# Designing a minibinder against a DUF6852 domain-containing protein

The target was a DUF6852 domain-containing protein from Saprospiraceae, and the sequence used may represent one domain of it. Its binding site spanned strands, the loops beside them and short stretches of helix, mixing nonpolar side chains with polar and charged ones. The binder was a 66-residue helical minibinder.

Target sequence: MIQLDQIVAVNSKDTLYKAVASKSNGLILEDLSTGINGFFSGRLYQISPLDSMGLYILGGTMPLKEVYEIFISKEAEIPIPIETATEEEMKLFFQTIIPDYDPYKVKHRDMKKCLRWYHQLKQFSLIKKEENVSE

Starting binder: SISIRAVFILLAAENVADYLREQGISLKELSSKERFEVAEKYFSDNGMSYRPEVIREIVEEVLKLQ

Backbone model:
């Protein structure tokens, strides 16, 4: 199970935030690592809900939630690189785990962000393997 | 919880509208396909790969602002 509700990225920031409230032309965001709230103006920052994002694939776009569900399902077999992996390691990883990814539209910076966010979502317990609720 | 999608759509639409105004582009004079492509390229050039239905919602908001 992956919980992206209210989770946003801010373009100039490496960490993820939780949207807490709206305010004139912006959002009040909680830094998930510190718990500190701050105002982020939509005029000064690009604030992107992770639920609104995707990865370019050949012929379309895969929702980011689906990308991460694939990561979760295959992590035992294919280790998910950290963002300090080389560009070639990242390309090989994405070619392996999402064979249809668009190598012409997906930039190295996009791969790094995707990997960084995945590991942060795990760190903050926003990615959990669904427990068997029937048993 | 707040509806961050609705707030995000409005903020993103304002940014796209400002960009288009600076470029002299009127979305109402473009086809539906061209509107989508202009908005998608704006976001992808700025490092954001949004889902297609999200881009369509943003375009609809931009049209209200023009």
């Amino acid at each position: 199970m992956i919980q992206l509700d209210q989770i946003v990225a801010v373009n100039s920031k490496d960490t993820l935030y939780k949207a807490v409230a709206s305010k004139s032309n912006g959002l009040i965001l909680e830094d998930l690592s510190t718990g500190i709230n701050g105002f982020f103006s939509g005029r000064l920052y690009q604030i992107s809900p992770l639920d609104s994002m995707g990865l370019y694939i050949l012929g379309g776009t895969m929702p980011l939630k689906e990308v991460y569900e694939i990561f979760i399902s295959k992590e035992a077999e294919i280790p998910i690189p950290i963002e300090t992996a080389t560009e070639e390691e990242m390309k090989l990883f994405f070619q392996t785990i999402i064979p249809d990814y668009d190598p012409y539209k997906v930039k190295h910076r996009d791969m790094k962000k995707c990997l960084r966010w995945y590991h942060q979502l795990k760190q903050f317990s926003l990615i959990k393997k669904e427990e068997n609720v029937s048993e | 919880s707040i509806s961050i999608r609705a707030v995000f759509i409005l903020l993103a639409a304002e940014n796209v509208a400002d960009y288009l105004r600076e470029q002299g582009i009127s979305l109402k004079e473009l086809s539906s396909k061209e509107r989508f492509e202009v908005a998608e390229k704006y976001f992808s050039d700025n490092g954001m790969s949004y889902r297609p239905e999200v881009i369509r919602e943003i375009v609809e908001e931009v049209l209200k602002l023009q």

Every structure and binding outcome described here was computed, and none was measured.

In the starting model, the binder's first helix lay across target A19, L27, G42 and P49. A binder loop, residues 47 to 51, ran alongside target residues 52 to 56 and formed backbone hydrogen bonds with S52 and G54. Each mutant was built on the running best, initially this design, and compared with it.

## 1. I4→K + Y50→V

Predicted affinity decreased sharply. Binder K4 still met target Q6, A19 and P49, but placed a charge on a largely nonpolar patch. Binder V50 kept only target M53, losing the tyrosine's packing against S48 and S52 and its hydrogen bond to S48. Either change could have been costly.

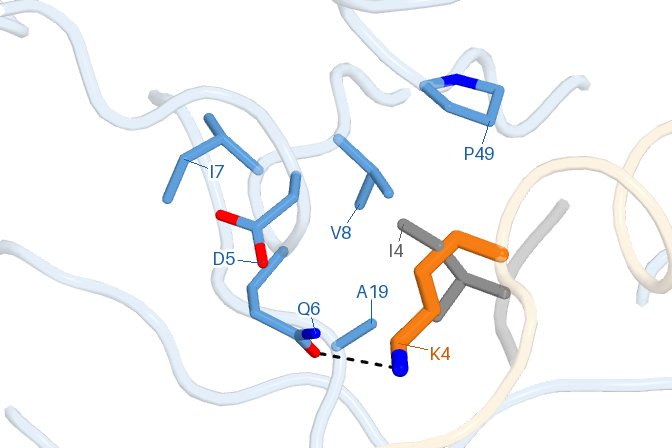
I4→K near target Q6, A19 and P49, with the old side chain in gray, the new one in orange and target residues in blue. Here and below, any dashes link polar atoms that lie close in one sampled model; only those that persist from model to model count as bonds in the text.

## 2. L11→D + R51→L

This mutant was predicted to bind more tightly and became the running best. Binder L51 gave up the arginine's hydrogen bond to the backbone of target D51, but kept the backbone pairing with S52 and the packing against S52, M53 and P63. Leucine plausibly suited the methionine and proline better than a charged residue did. Binder D11 only grazed target G42, whereas leucine had covered N25 and G42, and a salt bridge appeared between binder E14 and target R43. Neither mutation could be credited alone.

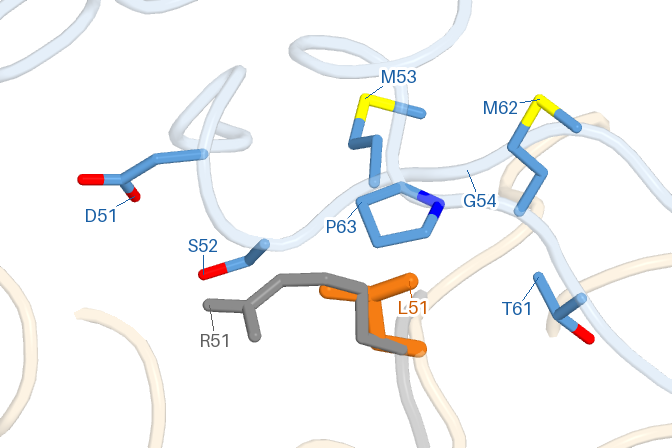
R51→L beside target D51, S52, M53 and P63.

## 3. D45→W + L51→N

The calculation strongly disfavored this pair. Binder W45 made no persistent contact, so the backbone hydrogen bond from this position to target R109 was lost. Binder N51 hydrogen-bonded to the backbone of target D51 but packed only against P63. The extra polar bond apparently did not offset these losses.

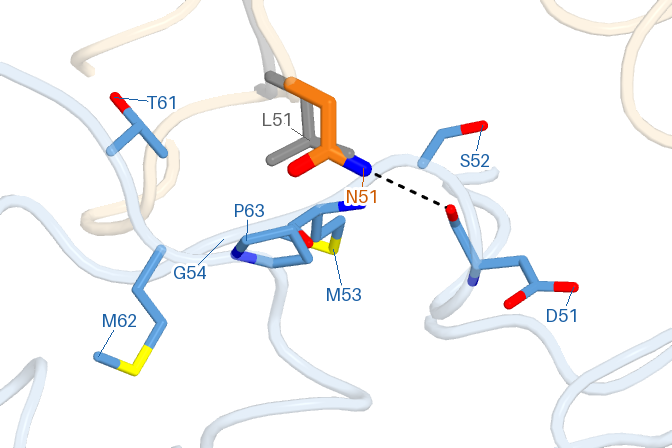
L51→N beside target D51, S52, M53 and P63.

## 4. F8→L + D45→Q

A large drop in predicted affinity followed. Binder F8 had rested on target P49 and S52, whereas leucine shifted to L27, I47 and P49. Like tryptophan, glutamine at binder position 45 lost the bond to target R109. Aspartate may have helped hold the end of the second helix near this positive residue, although the missing phenylalanine ring could also have mattered.

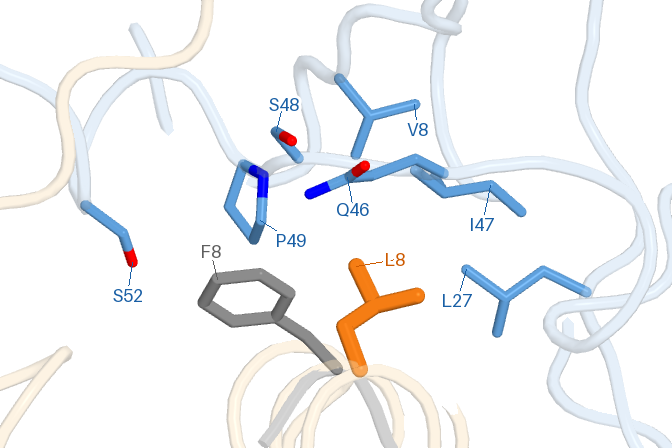
F8→L among target L27, I47, P49 and S52.

## 5. D11→S + Y50→H

This mutant was predicted to bind more weakly. Binder S11 packed against target G42. Binder H50 retained the hydrogen bond to target S48 and packed against S48, S52 and M53, but lacked the tyrosine's bond to Q46. So much was preserved that the contacts offered no clear explanation.

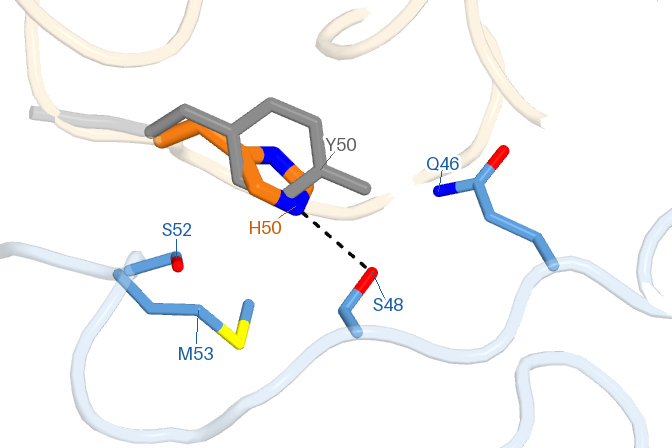
Y50→H near target Q46, S48, S52 and M53.

## 6. S44→D + L51→D

These mutations were predicted to be highly damaging. Binder D44 gained a hydrogen bond to target Y56 and lost its backbone bond to R109. Aspartate at binder position 51 kept the backbone pairing with target S52 but none of the leucine's packing. A short, charged side chain probably fitted poorly beside target M53 and P63, with the target's own D51 nearby.

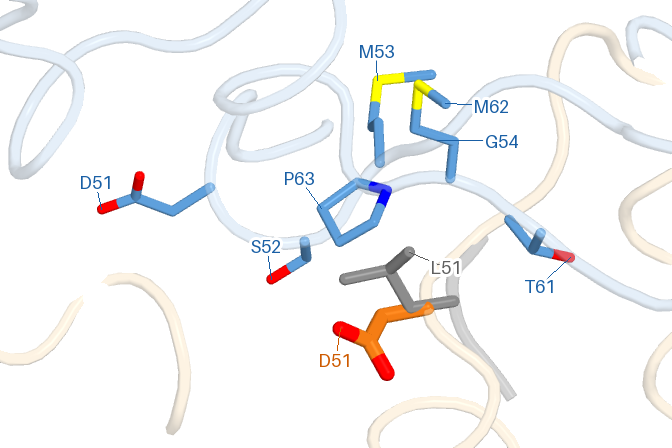
L51→D beside target D51, S52, M53 and P63.

## 7. S1→A + G47→L

Predicted affinity fell steeply. Binder A1 drew back from target Q6. Binder L47 lost the glycine's backbone hydrogen bond to target K113 and only brushed R109, D110 and K113. Glycine can adopt backbone angles that other residues resist, and the turn out of the second helix may have relied on that freedom.

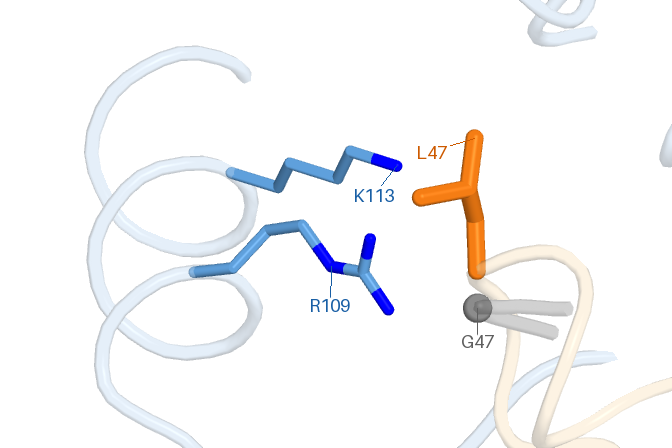
G47→L near target R109 and K113.

## 8. L51→W + P52→Y

The mutant was heavily disfavored by the calculation, which could not place it on the target with confidence. In the running best, binder L51 had covered target S52, M53 and P63, and binder P52 had rested on T61. Two large rings might have crowded this region, or removing proline might have loosened the start of the third helix, but no reliable contacts were available to judge.

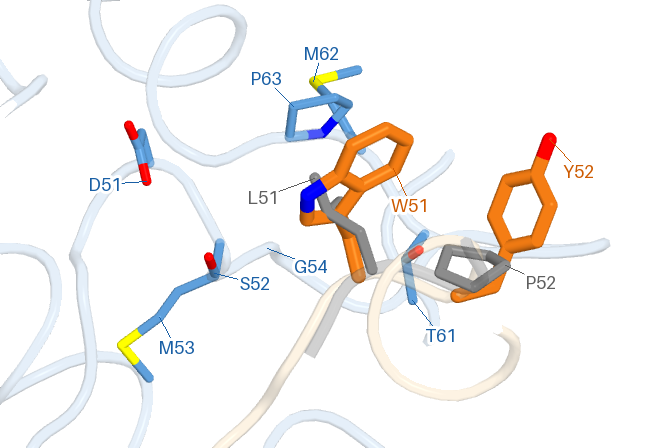
L51→W + P52→Y with target S52, M53, T61 and P63.

## 9. E14→K + L51→F

Much weaker binding was predicted. Binder K14 lost the salt bridge to target R43. Binder F51 kept all the leucine's contacts and added target T61, yet binder F8 and V54 both lost their packing against target S52. The ring may have displaced nearby parts of the binder, though its effect could not be separated from the charge reversal.

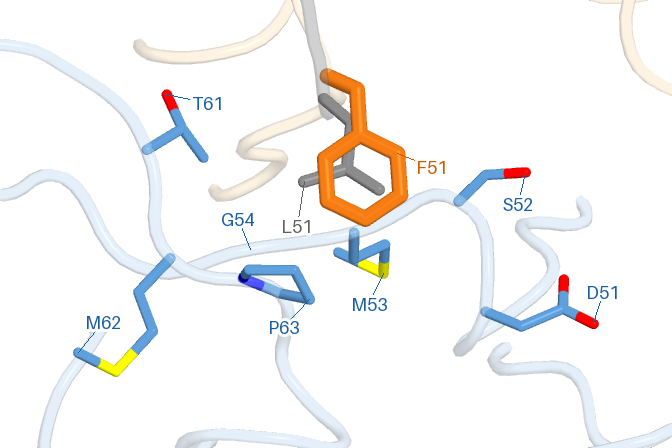
L51→F beside target S52, M53, T61 and P63.

## 10. Y50→M + L51→D

Predicted affinity decreased markedly. Binder M50 packed against target S52 and M53 but made neither of the tyrosine's hydrogen bonds, to Q46 and S48. Aspartate at binder position 51 again kept only the backbone pairing, which reinforced the inference that this position needed side-chain packing as well.

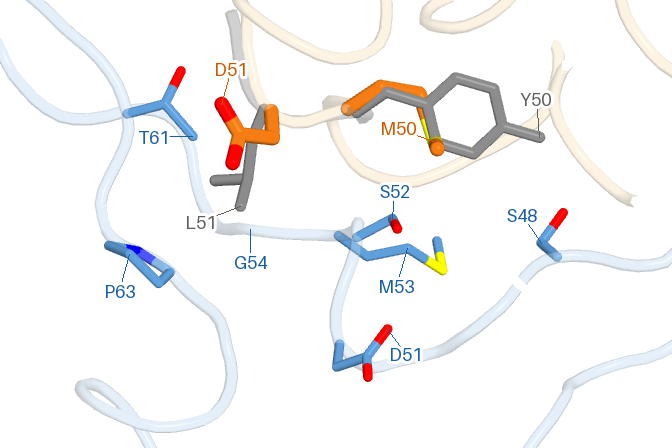
Y50→M + L51→D near target S48, S52, M53 and P63.

## 11. Y50→R + L51→M

The calculation disfavored this combination. Binder R50 hydrogen-bonded to target S48 but no longer packed against it or bonded to Q46. Binder M51 covered target M53, T61 and P63 while losing the packing against S52. Its flexible, nonpolar chain may explain why the predicted loss was smaller than in the mutants carrying aspartate there.

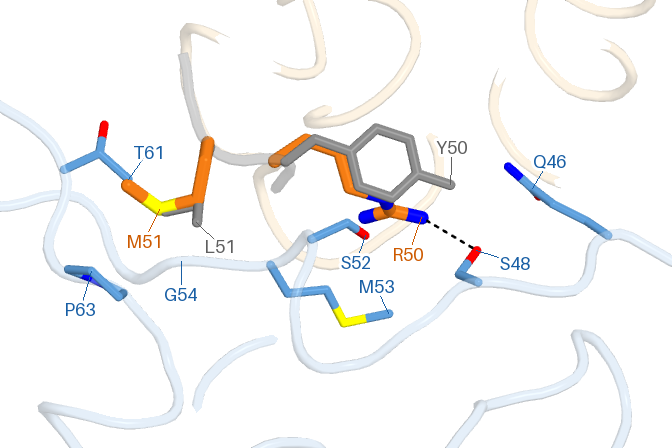
Y50→R + L51→M near target S48, M53, T61 and P63.

## 12. M48→H + S49→F

The predicted result was weaker binding. Binder H48 packed against target Q46, as methionine had. Binder F49 kept the backbone pairing with target G54 and the contact with Y56, and also reached D110. The salt bridge from binder E14 to target R43 disappeared, but contacts at the mutated positions did not account for the decline.

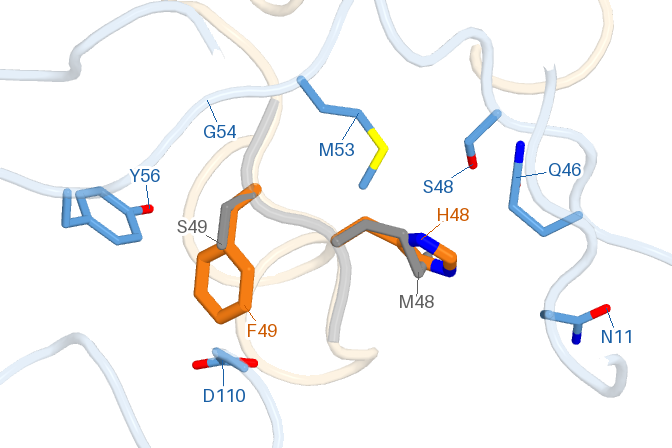
M48→H + S49→F near target Q46, G54, Y56 and D110.

## 13. N15→L + G47→P

The pair was predicted to be severely damaging. Binder L15 could not reproduce the asparagine's hydrogen bond to target Q46. Binder P47 packed against target K113 but lost the backbone bond to it, and binder M48 moved from target Q46 to L55. As with leucine at position 47, restricting the backbone may have distorted the loop.

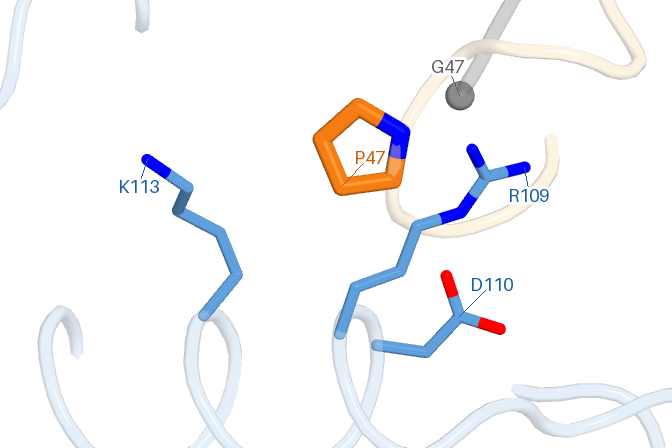
G47→P near target R109, D110 and K113.

## 14. E14→R + S44→D

Predicted affinity was essentially unchanged, and the running best was retained. Binder R14 exchanged the salt bridge with target R43 for a close approach of like charges. Binder D44 hydrogen-bonded to target Y56 and this time kept its backbone bond to R109, despite lying near the acidic D110. Unless the two effects cancelled, the salt bridge mattered little. By inference, the position 51 mutations were the likelier causes of the losses in mutants 6 and 9.

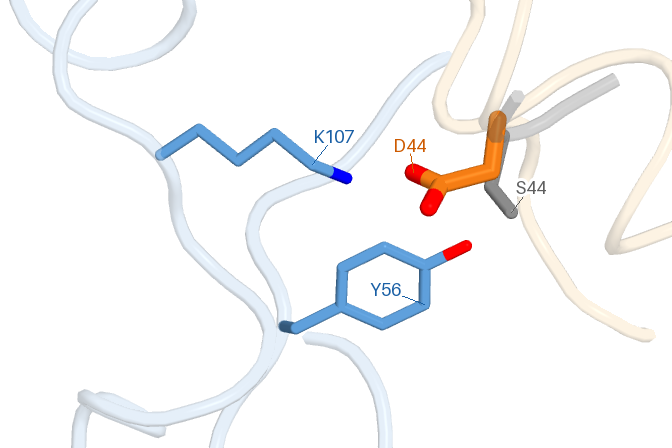
S44→D near target Y56 and K107.

## 15. D11→N + L51→Y

This mutant was predicted to bind far more weakly. Binder N11 packed against target G42. Binder Y51 bonded to the backbone of target D51 and packed against D51, S52, M53 and T61, but left P63. Farther away, binder I2 lost target Q6 and A19, and binder I4 lost P49, suggesting that the larger side chain may have shifted the whole binder.

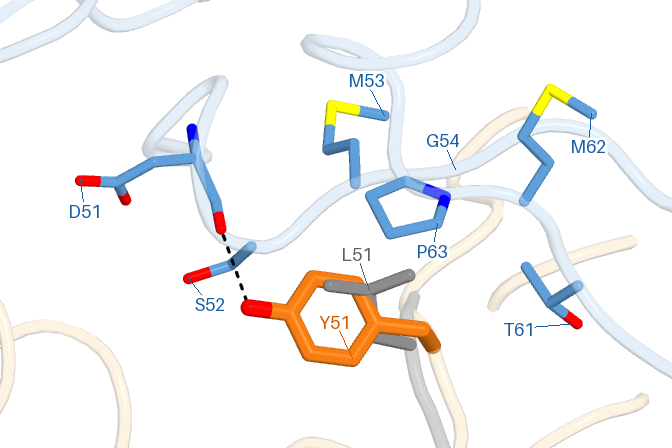
L51→Y beside target D51, S52, M53, T61 and P63.

## 16. R5→Y + S49→I

These mutations were predicted to be advantageous, and the mutant became the running best. Binder Y5, like the arginine, scarcely reached target S52. Binder I49 preserved the backbone pairing with target G54 and extended its packing from Y56 to G54 and D110, while binder F8 gained target S48. Isoleucine favors an extended backbone and may have steadied the loop. Reaching target D110 was probably not enough, since F49 had also done so, and a contribution from Y5 could not be excluded.

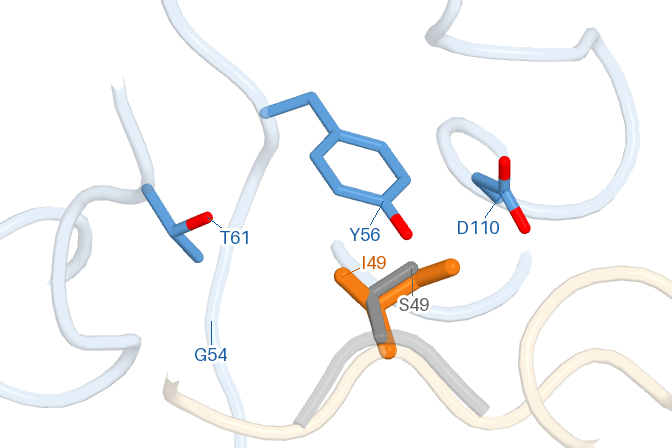
S49→I near target G54, Y56 and D110.

## 17. V7→Q + Y50→F

The pair was predicted to be tolerated, with no clear gain, so the running best stood. Binder Q7 kept target L27 and added S22 and G26. Binder F50 lost the hydrogen bond to target S48 but packed against S48, S52 and M53. Because the mutants with valine, histidine, methionine or arginine here had all been disfavored, the six-membered ring seemed more important than its hydroxyl, although Q7 might have masked a cost.

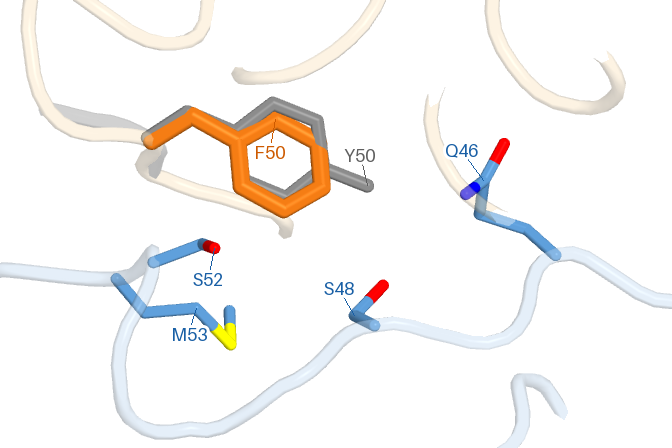
Y50→F near target Q46, S48, S52 and M53.

## The final design and what the predictions favored

The best design overall was mutant 16, carrying R5→Y + L11→D + S49→I + R51→L. It was predicted to bind much more tightly than the starting design, and its interface was modelled with confidence.

Final binder: SISIYAVFILDAAENVADYLREQGISLKELSSKERFEVAEKYFSDNGMIYLPEVIREIVEEVLKLQ

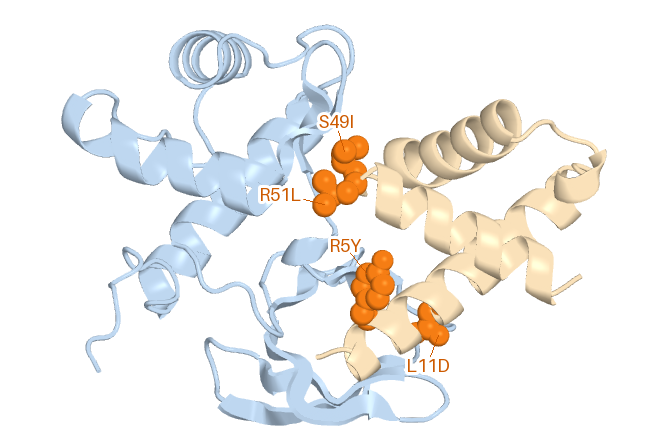
The final complex, with the target in pale blue, the binder in pale orange and side chains that differ from the start as orange spheres.

Because mutations came in pairs, preferences at single positions remained inferences. The predictions favored a binder loop paired by its backbone with target G54 and S52. They preferred isoleucine at position 49 against target Y56, tyrosine or phenylalanine at 50 against S48 and M53, and leucine at 51 against M53 and P63, followed by proline on T61.

Around this core, they favored keeping binder D45 and G47 for their backbone bonds to target R109 and K113. On the first helix, nonpolar I4 and F8 covered target A19, L27 and P49, and binder N15 hydrogen-bonded to Q46. Binder positions 7, 14 and 44 appeared more permissive. The changes to avoid, by these calculations, were short polar or aromatic residues at binder position 51, loss of the six-membered ring at 50, replacement of G47 or D45, and possibly a charge at position 4.